A nanobody against a Lactococcus DUF771 domain-containing protein

The target, a DUF771 domain-containing protein from Lactococcus, has this sequence: MVQNINVNLAIPIPDDMIVIKKTEFEELKQNEIKGQWVGMPDFVKHTGRSDVWLKAHVLNNINLRDRLDIENGGWVFYPRKGDKWLFKLSGLKDFVENEFSNYVGGSK

The starting nanobody, numbered sequentially along its chain, is: QVQLQESGGGLVQAGGSLRLSCAASGITSRIDLLAWYRQTPGKQRERIAIITANRRAQYVDSVKGRFTISRDDAKNTMYLQMNSLIPEDTAVYYCNLYEDGPIGNRQFWGRGTQVTVSS

In silico complex, binder last:
Amino acid sequence: MVQNINVNLAIPIPDDMIVIKKTEFEELKQNEIKGQWVGMPDFVKHTGRSDVWLKAHVLNNINLRDRLDIENGGWVFYPRKGDKWLFKLSGLKDFVENEFSNYVGGSK
Amino acid sequence: QVQLQESGGGLVQAGGSLRLSCAASGITSRIDLLAWYRQTPGKQRERIAIITANRRAQYVDSVKGRFTISRDDAKNTMYLQMNSLIPEDTAVYYCNLYEDGPIGNRQFWGRGTQVTVSS
């Protein structure tokens, strides 16, 4: 929560700065996330669960795997020999915010 | 209708280098993933390199350290720099593109370019 103090003053904007709406700033941040791909350490970081747990309960979950696979329009690049896991950051964040709690009992 | 065209293949002696290009046309959305595959007769098509929109690249062990994948999104073009070539690298090389479109990801393939490495 932000407290407001009413102040009447003029603040010059430096040449290397701009003033934008908070909603526009959040939109620009979301557009920056588009096209970003991250690895397993980032998935662990966003969920607080180990890579072993995430593989067993999310990535290789029979009810999820087909939908998550990028070959079917999802956000997970399932590795083959020599590959590392890759996750589209936008899909990962959306999953963590809107679905992940359903797989850990909904407490978070 | 996205179309992919590979170029830069050919005959090269072992130890030599080639640079493959893959030009994409008909792109209407953001190019997401780009990959190079190769196929030898009688074997399944093998992904050898992949590069993400944020320039993260990974390679299979057989080409790691010798091949470099790159992308130029301004030209909608992907490259594969192939150094220290060996006869086992002889194959048809295909480019693969995932486009992040309004109704989900769409996958596209090139027609392939032959690379032949002589001993």

All structures and binding outcomes here are computed predictions, and none comes from an experiment.

The variant A53S, in the nanobody's CDR2, gives a predicted gain in affinity. Alanine only rests against target G35, whereas serine keeps that contact and adds a hydrogen bond to the glycine's backbone. A small hydroxyl probably suits this spot because it reaches exposed main chain with little added bulk. This variant becomes the parent, the design on which further mutations are made.

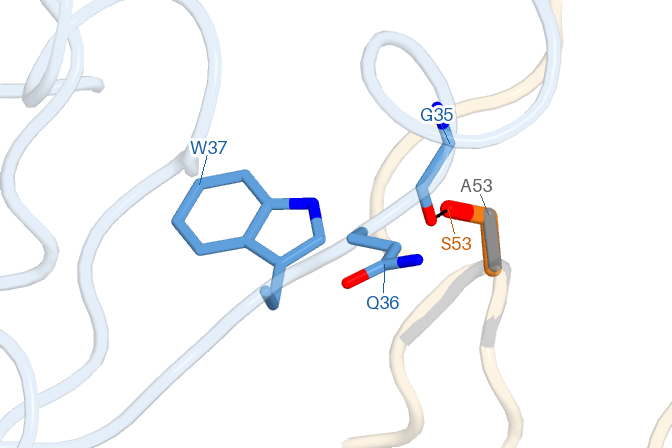
A53S beside target G35, Q36 and W37, with the old side chain gray, the new one orange and target residues blue. Each close-up shows one of several predicted models, with close polar atoms joined by dashes; the text follows the consensus of the predictions, so the two can differ.

R30K+D32S+L33P+S53L is computed to be strongly unfavorable. No reliable binding pose emerges, so only the old contacts can guide interpretation. In CDR1, the parent's D32 forms a salt bridge with target K88, and both D32 and L33 lie against target W37. Serine removes the charge, proline constrains the loop, and leucine at 53 gives up the hydroxyl. Any of these could contribute, and the parent stays.

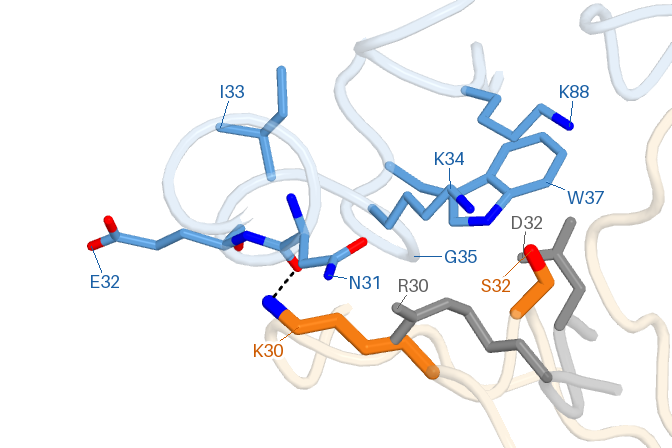
D32S and R30K, with target residues N31 to G35, W37 and K88.

D32A+S53R brings a large predicted loss, also without a dependable pose. Alanine can neither pair with target K88 nor hydrogen-bond to target W37 through its side chain, while arginine puts a long, positive group where serine fits against target G35. The two effects cannot be separated, and neither mutation is kept.

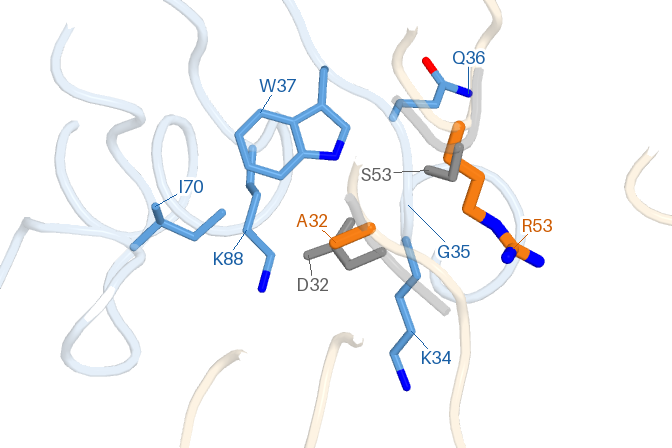
S53R and D32A, with target K34 to W37, I70 and K88.

Y98F+G101V+I103P+N105S, all in CDR3, is expected to enhance affinity. F98 lies against target I70 and E71 as the tyrosine did, and V101 and P103 only graze the target. S105 stays on target I70, giving up the asparagine's hydrogen bond to target K88 and forming a main-chain hydrogen bond with target G74. The backbone of binder G104 now bonds to K88 instead. In CDR1, L33 reaches target I70, and D32 settles against K88 but loses its hydrogen bond to target W37. The loop seems to seat better as a whole, though no single mutation can be credited. All four enter the parent.

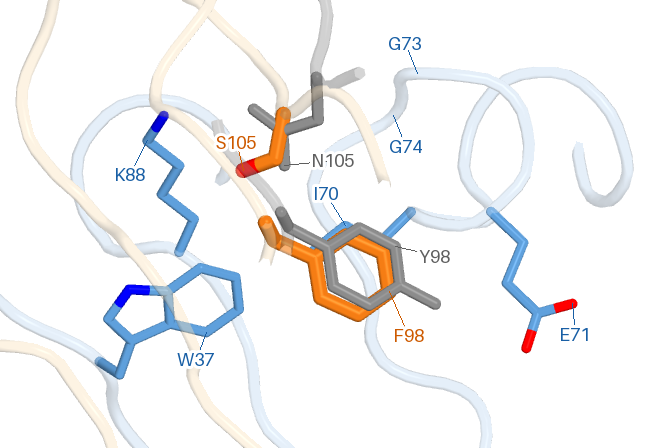
N105S and Y98F, with target W37, I70, E71, G73, G74 and K88.

For R30L+V101G+P103S+S105Y, the result is a predicted loss. L30 touches target K34 but no longer G35, and the light contacts at binder positions 101 and 103 disappear. Y105 still meets target I70, yet the main-chain bond to target G74 is gone, and binder F98 leaves I70 and E71. Contacts gained with target W37 apparently do not make up for a less closely seated CDR3. The parent is unchanged.

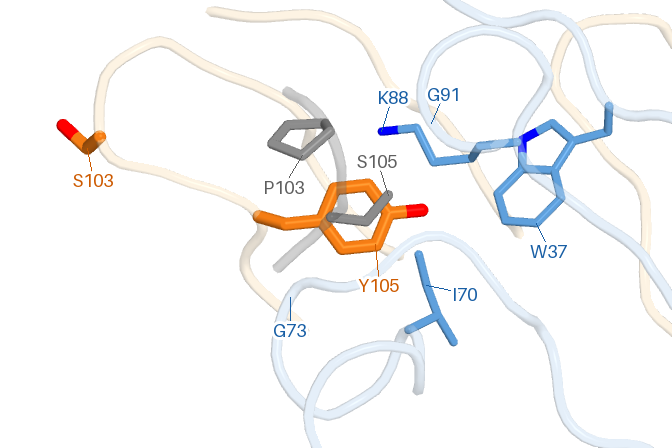
S105Y and P103S, with target W37, I70, G73, K88 and G91.

R30Q+G104A is expected to reduce affinity sharply, and the complex cannot be modelled with confidence. The parent's R30 lies along target K34 and G35, while G104 bonds to target K88 through its backbone. Alanine has the same backbone groups, but its methyl may crowd the site or disfavor a bend that glycine allows. The glutamine could also contribute, and both are discarded.

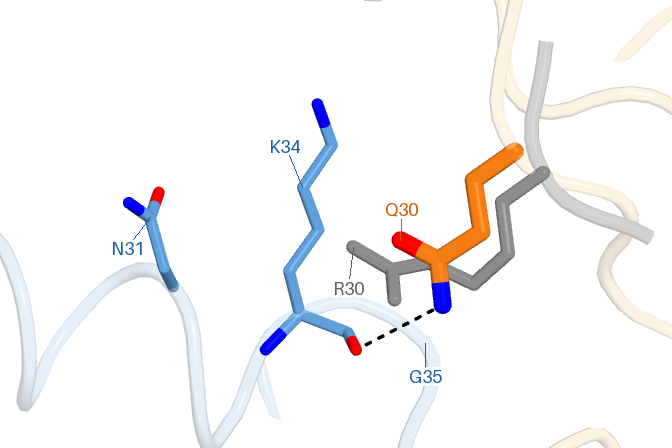
R30Q near target N31, K34 and G35.

The single CDR1 mutation L33Y is computed to be unfavorable. Tyrosine keeps the leucine's contacts with target W37 and I70 and extends to F77, and the binder's framework residue R47 gains a salt bridge with target E71. However, binder S105 loses its main-chain bond to target G74. The larger ring may shift the nanobody enough to loosen CDR3, so a wider contact need not be a better fit. Leucine stays.

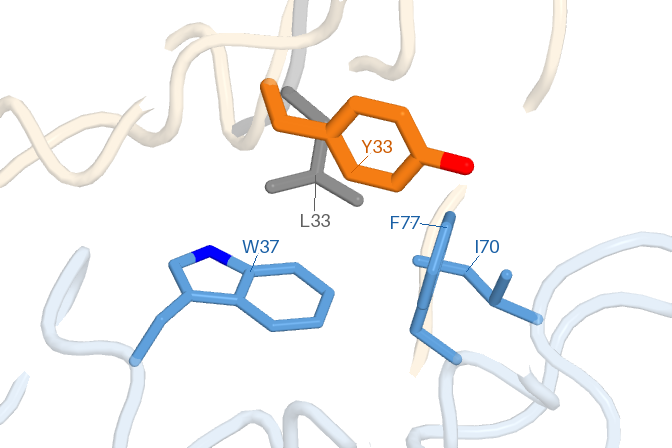
L33Y among target W37, I70 and F77.

With T52F+G104H, the predicted loss is large and the pose uncertain. The parent's T52, in CDR2, sits against target W37 and L86, where a phenyl ring may not fit. Histidine likewise adds a ring where glycine approaches target K88. Crowding at either site is plausible, and the variant is dropped.

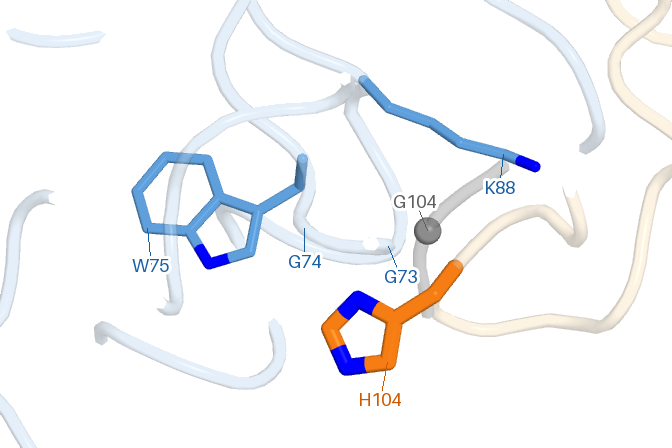
G104H near target G73, G74, W75 and K88.

N54T+G104D is computed to be highly unfavorable, with no convincing placement on the target. The parent's N54, in CDR2, hydrogen-bonds to the backbone of target G35 and W37 and rests on Q36 and W37. Threonine is shorter and branched, and may not reproduce this arrangement. Aspartate at 104 could in principle pair with target K88, but any such benefit fails to rescue the combination. The parent stands.

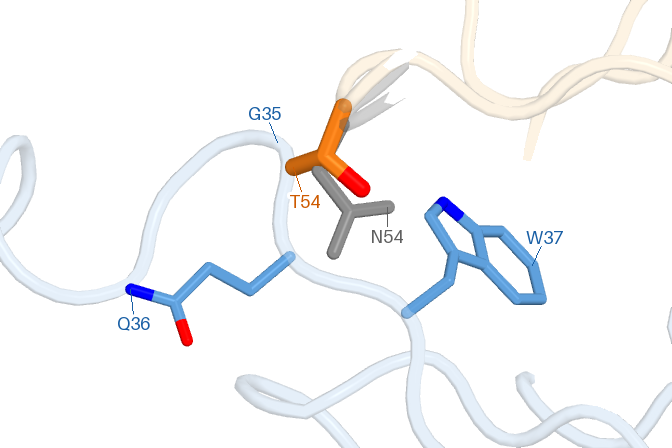
N54T, superimposed on the parent's pose, with target G35, Q36 and W37.

A large predicted loss also follows Q58A+P103I, for which no trustworthy pose is found. Alanine removes the CDR2 amide that hydrogen-bonds to the backbone of target K84. P103 only brushes the target, so its value, if any, may lie in shaping CDR3 next to G104. Isoleucine occupied this position in earlier designs, which casts some suspicion on Q58A, although the loop has since changed. Neither is retained.

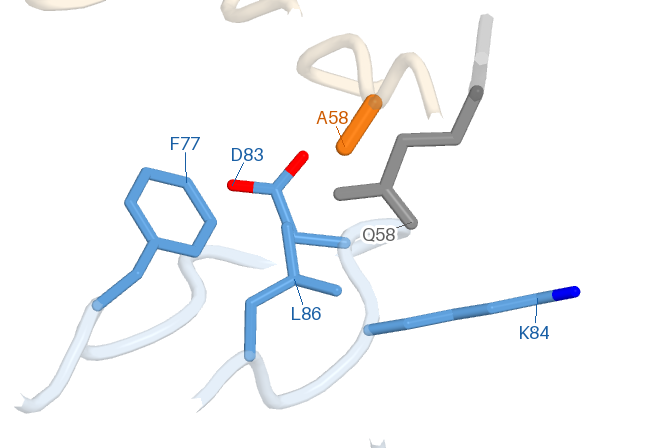
Q58A near target F77, D83, K84 and L86.

D32Y+N54E+D100E+G104S is expected to reduce affinity greatly, and its binding mode is unresolved. In the parent, D32, D100 and the G104 backbone all engage target K88. This variant neutralizes one acid, lengthens the other and adds a side chain to the glycine, while also replacing the N54 amide that faces target backbone. Too much changes to identify one cause, and the variant is set aside.

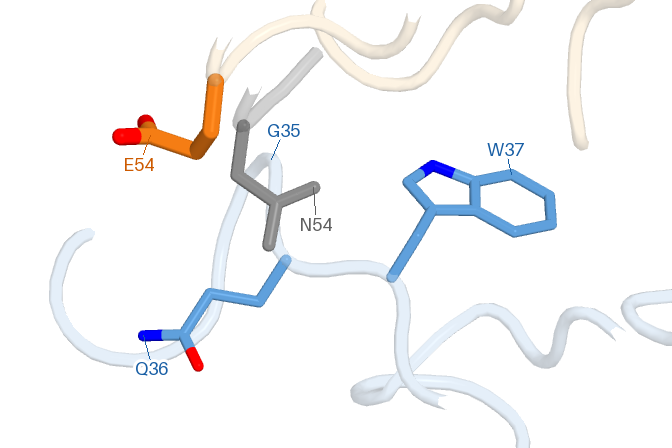
N54E, overlaid on the parent's pose, with target G35, Q36 and W37.

L33E+F98T+P102L+G104M likewise gives a large predicted loss and no credible pose. Glutamate puts a charge where leucine meets the nonpolar side chains of target W37 and I70, and threonine removes the ring lying on target I70 and E71. The other two mutations alter CDR3 beside target K88. Poorer hydrophobic packing and a distorted loop are both possible, and the parent remains.

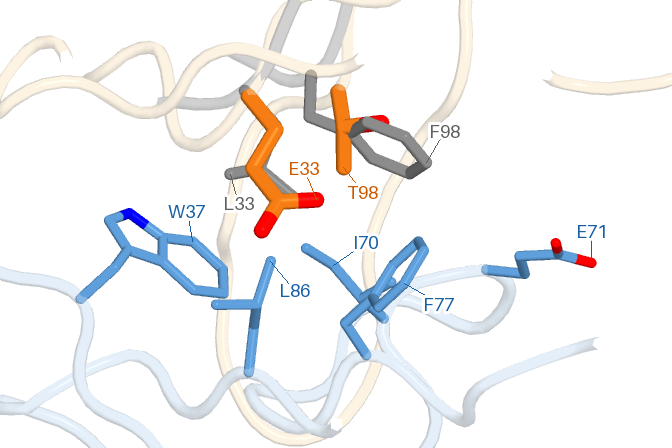
L33E and F98T, placed in the parent's pose, with target W37, I70, E71, F77 and L86.

R30I+R56I produces a large predicted gain. In CDR1, I30 keeps the arginine's contacts with target K34 and G35. In CDR2, where R56 only skims target W37, isoleucine packs against both W37 and L86. Binder D32 also gains a backbone hydrogen bond with W37, and binder R47 forms a salt bridge with target E71. Better hydrophobic packing is a likely reason, perhaps helped by removing positive charge near a lysine-rich surface. Their separate shares are unknown, and both mutations pass into the new parent.

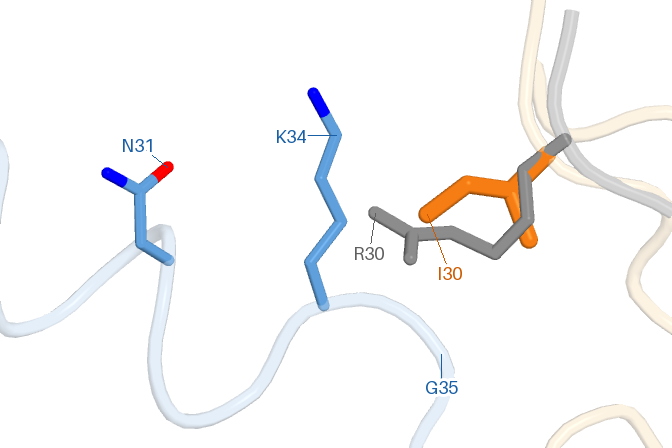
R30I beside target N31, K34 and G35.

I30D+T52S+G104S+S105F is computed to be very unfavorable. D30 makes a salt bridge with target K34, S52 still touches target W37, and F105 contacts target I70, G73 and K88. Yet the backbone bond from binder 104 to K88 is lost, as are those from binder 105 to G73 and G74. Binder S53 loses a hydrogen bond to W37, and binder D32 exchanges its backbone bond to that residue for another hydrogen bond. The new charge pair and ring seem a poor trade for close main-chain pairing, and the parent is kept.

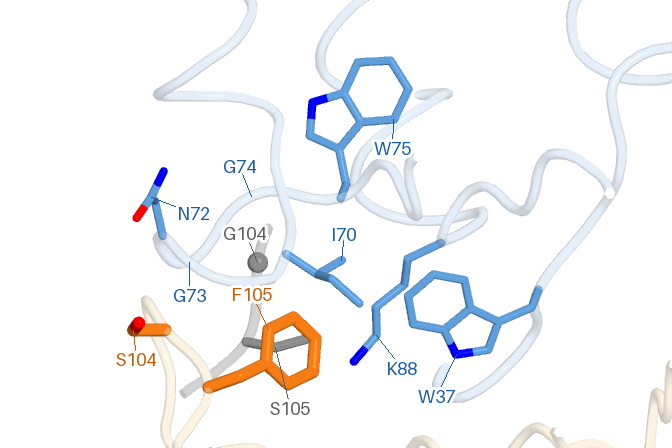
S105F and G104S, with target W37, I70, N72 to W75 and K88.

On its own, I30P is expected to reduce affinity substantially. Proline touches target K34 but not G35, and the disturbance spreads: binder L33 no longer packs on target W37, and binder D32 and S53 lose hydrogen bonds to it. Proline's restricted backbone probably reshapes CDR1 and unsettles the contacts around the tryptophan. Isoleucine is retained.

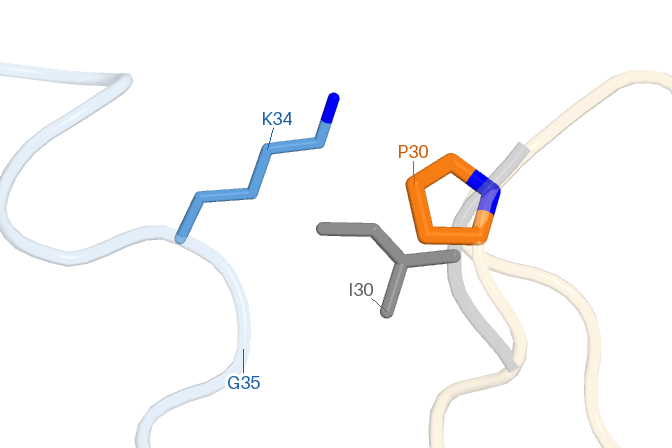
I30P beside target K34 and G35.

D100N leaves predicted affinity essentially unchanged. The CDR3 salt bridge with target K88 becomes a hydrogen bond, and binder I30 slips off target G35. A neutral polar partner appears sufficient here, perhaps because binder D32 still supplies a negative charge to the lysine. With no clear benefit, the parent keeps aspartate.

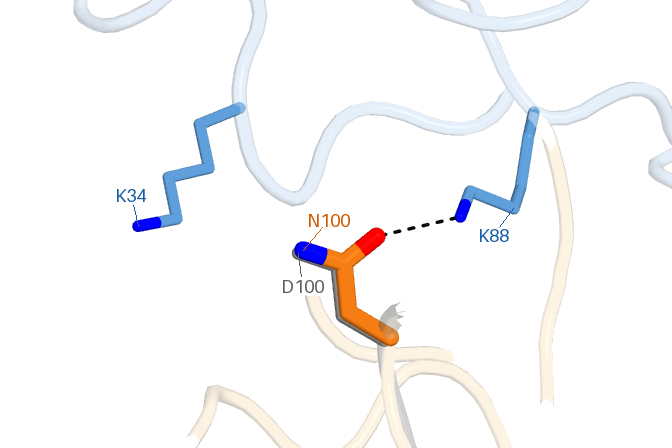
D100N with target K34 and K88.

The reversion F98Y is computed to be about neutral. Both rings lie on target I70 and E71, so the hydroxyl seems to matter little. This suggests that the earlier CDR3 gain came mainly from the mutations accompanying Y98F, although the background now differs. Phenylalanine stays.

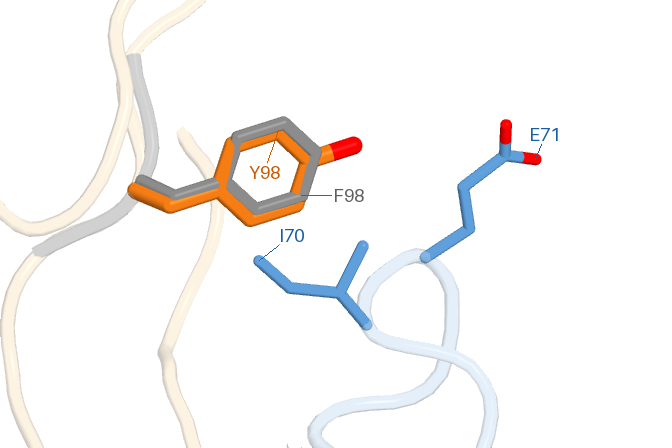
F98Y against target I70 and E71.

The best design overall is R30I+A53S+R56I+Y98F+G101V+I103P+N105S, with a confidently modelled interface and a large predicted gain over the starting nanobody. Its sequence is: QVQLQESGGGLVQAGGSLRLSCAASGITSIIDLLAWYRQTPGKQRERIAIITSNRIAQYVDSVKGRFTISRDDAKNTMYLQMNSLIPEDTAVYYCNLFEDVPPGSRQFWGRGTQVTVSS

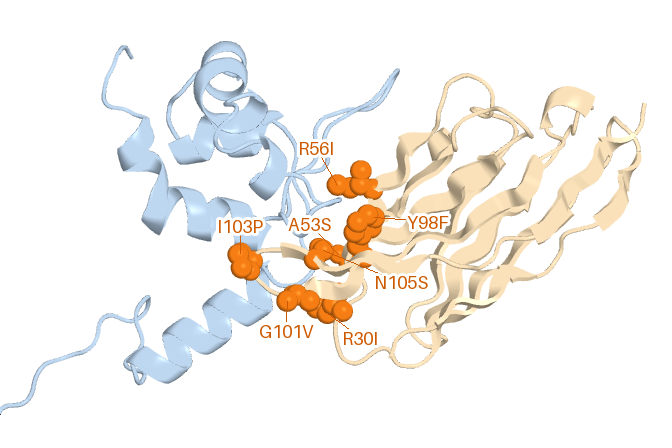
The whole final complex, with the target pale blue, the nanobody pale orange and side chains that differ from the start as orange spheres.

The predictions favor a binder that surrounds target W37 with compact side chains and pairs closely with the backbone of the target's loops. On the binder, L33, T52 and I56 pack around the tryptophan, with L33 also reaching target I70 and I56 reaching target L86. Isoleucines at 30 and 56 are favored together over arginines. Small polar S53 and the amides of N54 and Q58 bond to target backbone at G35, W37 and K84, although only the serine's benefit is isolated. Framework residues I50 and R47, never varied, cover target F77, and R47 pairs with target E71 and D83.

Target K88 is best met by an acid at binder 32, aspartate or asparagine at 100, and the backbone of G104. Either phenylalanine or tyrosine serves at 98, and serine at 105 accompanies main-chain bonding to target G73 and G74. The clearest things to avoid are proline at 30 and tyrosine at 33. Every variant that replaces D32 or G104, or puts a large side chain at 53 or an aromatic ring at 105, also brings a predicted loss, though always alongside other mutations. On this surface, the predictions favor preserving backbone hydrogen bonds over adding bulk for extra contact.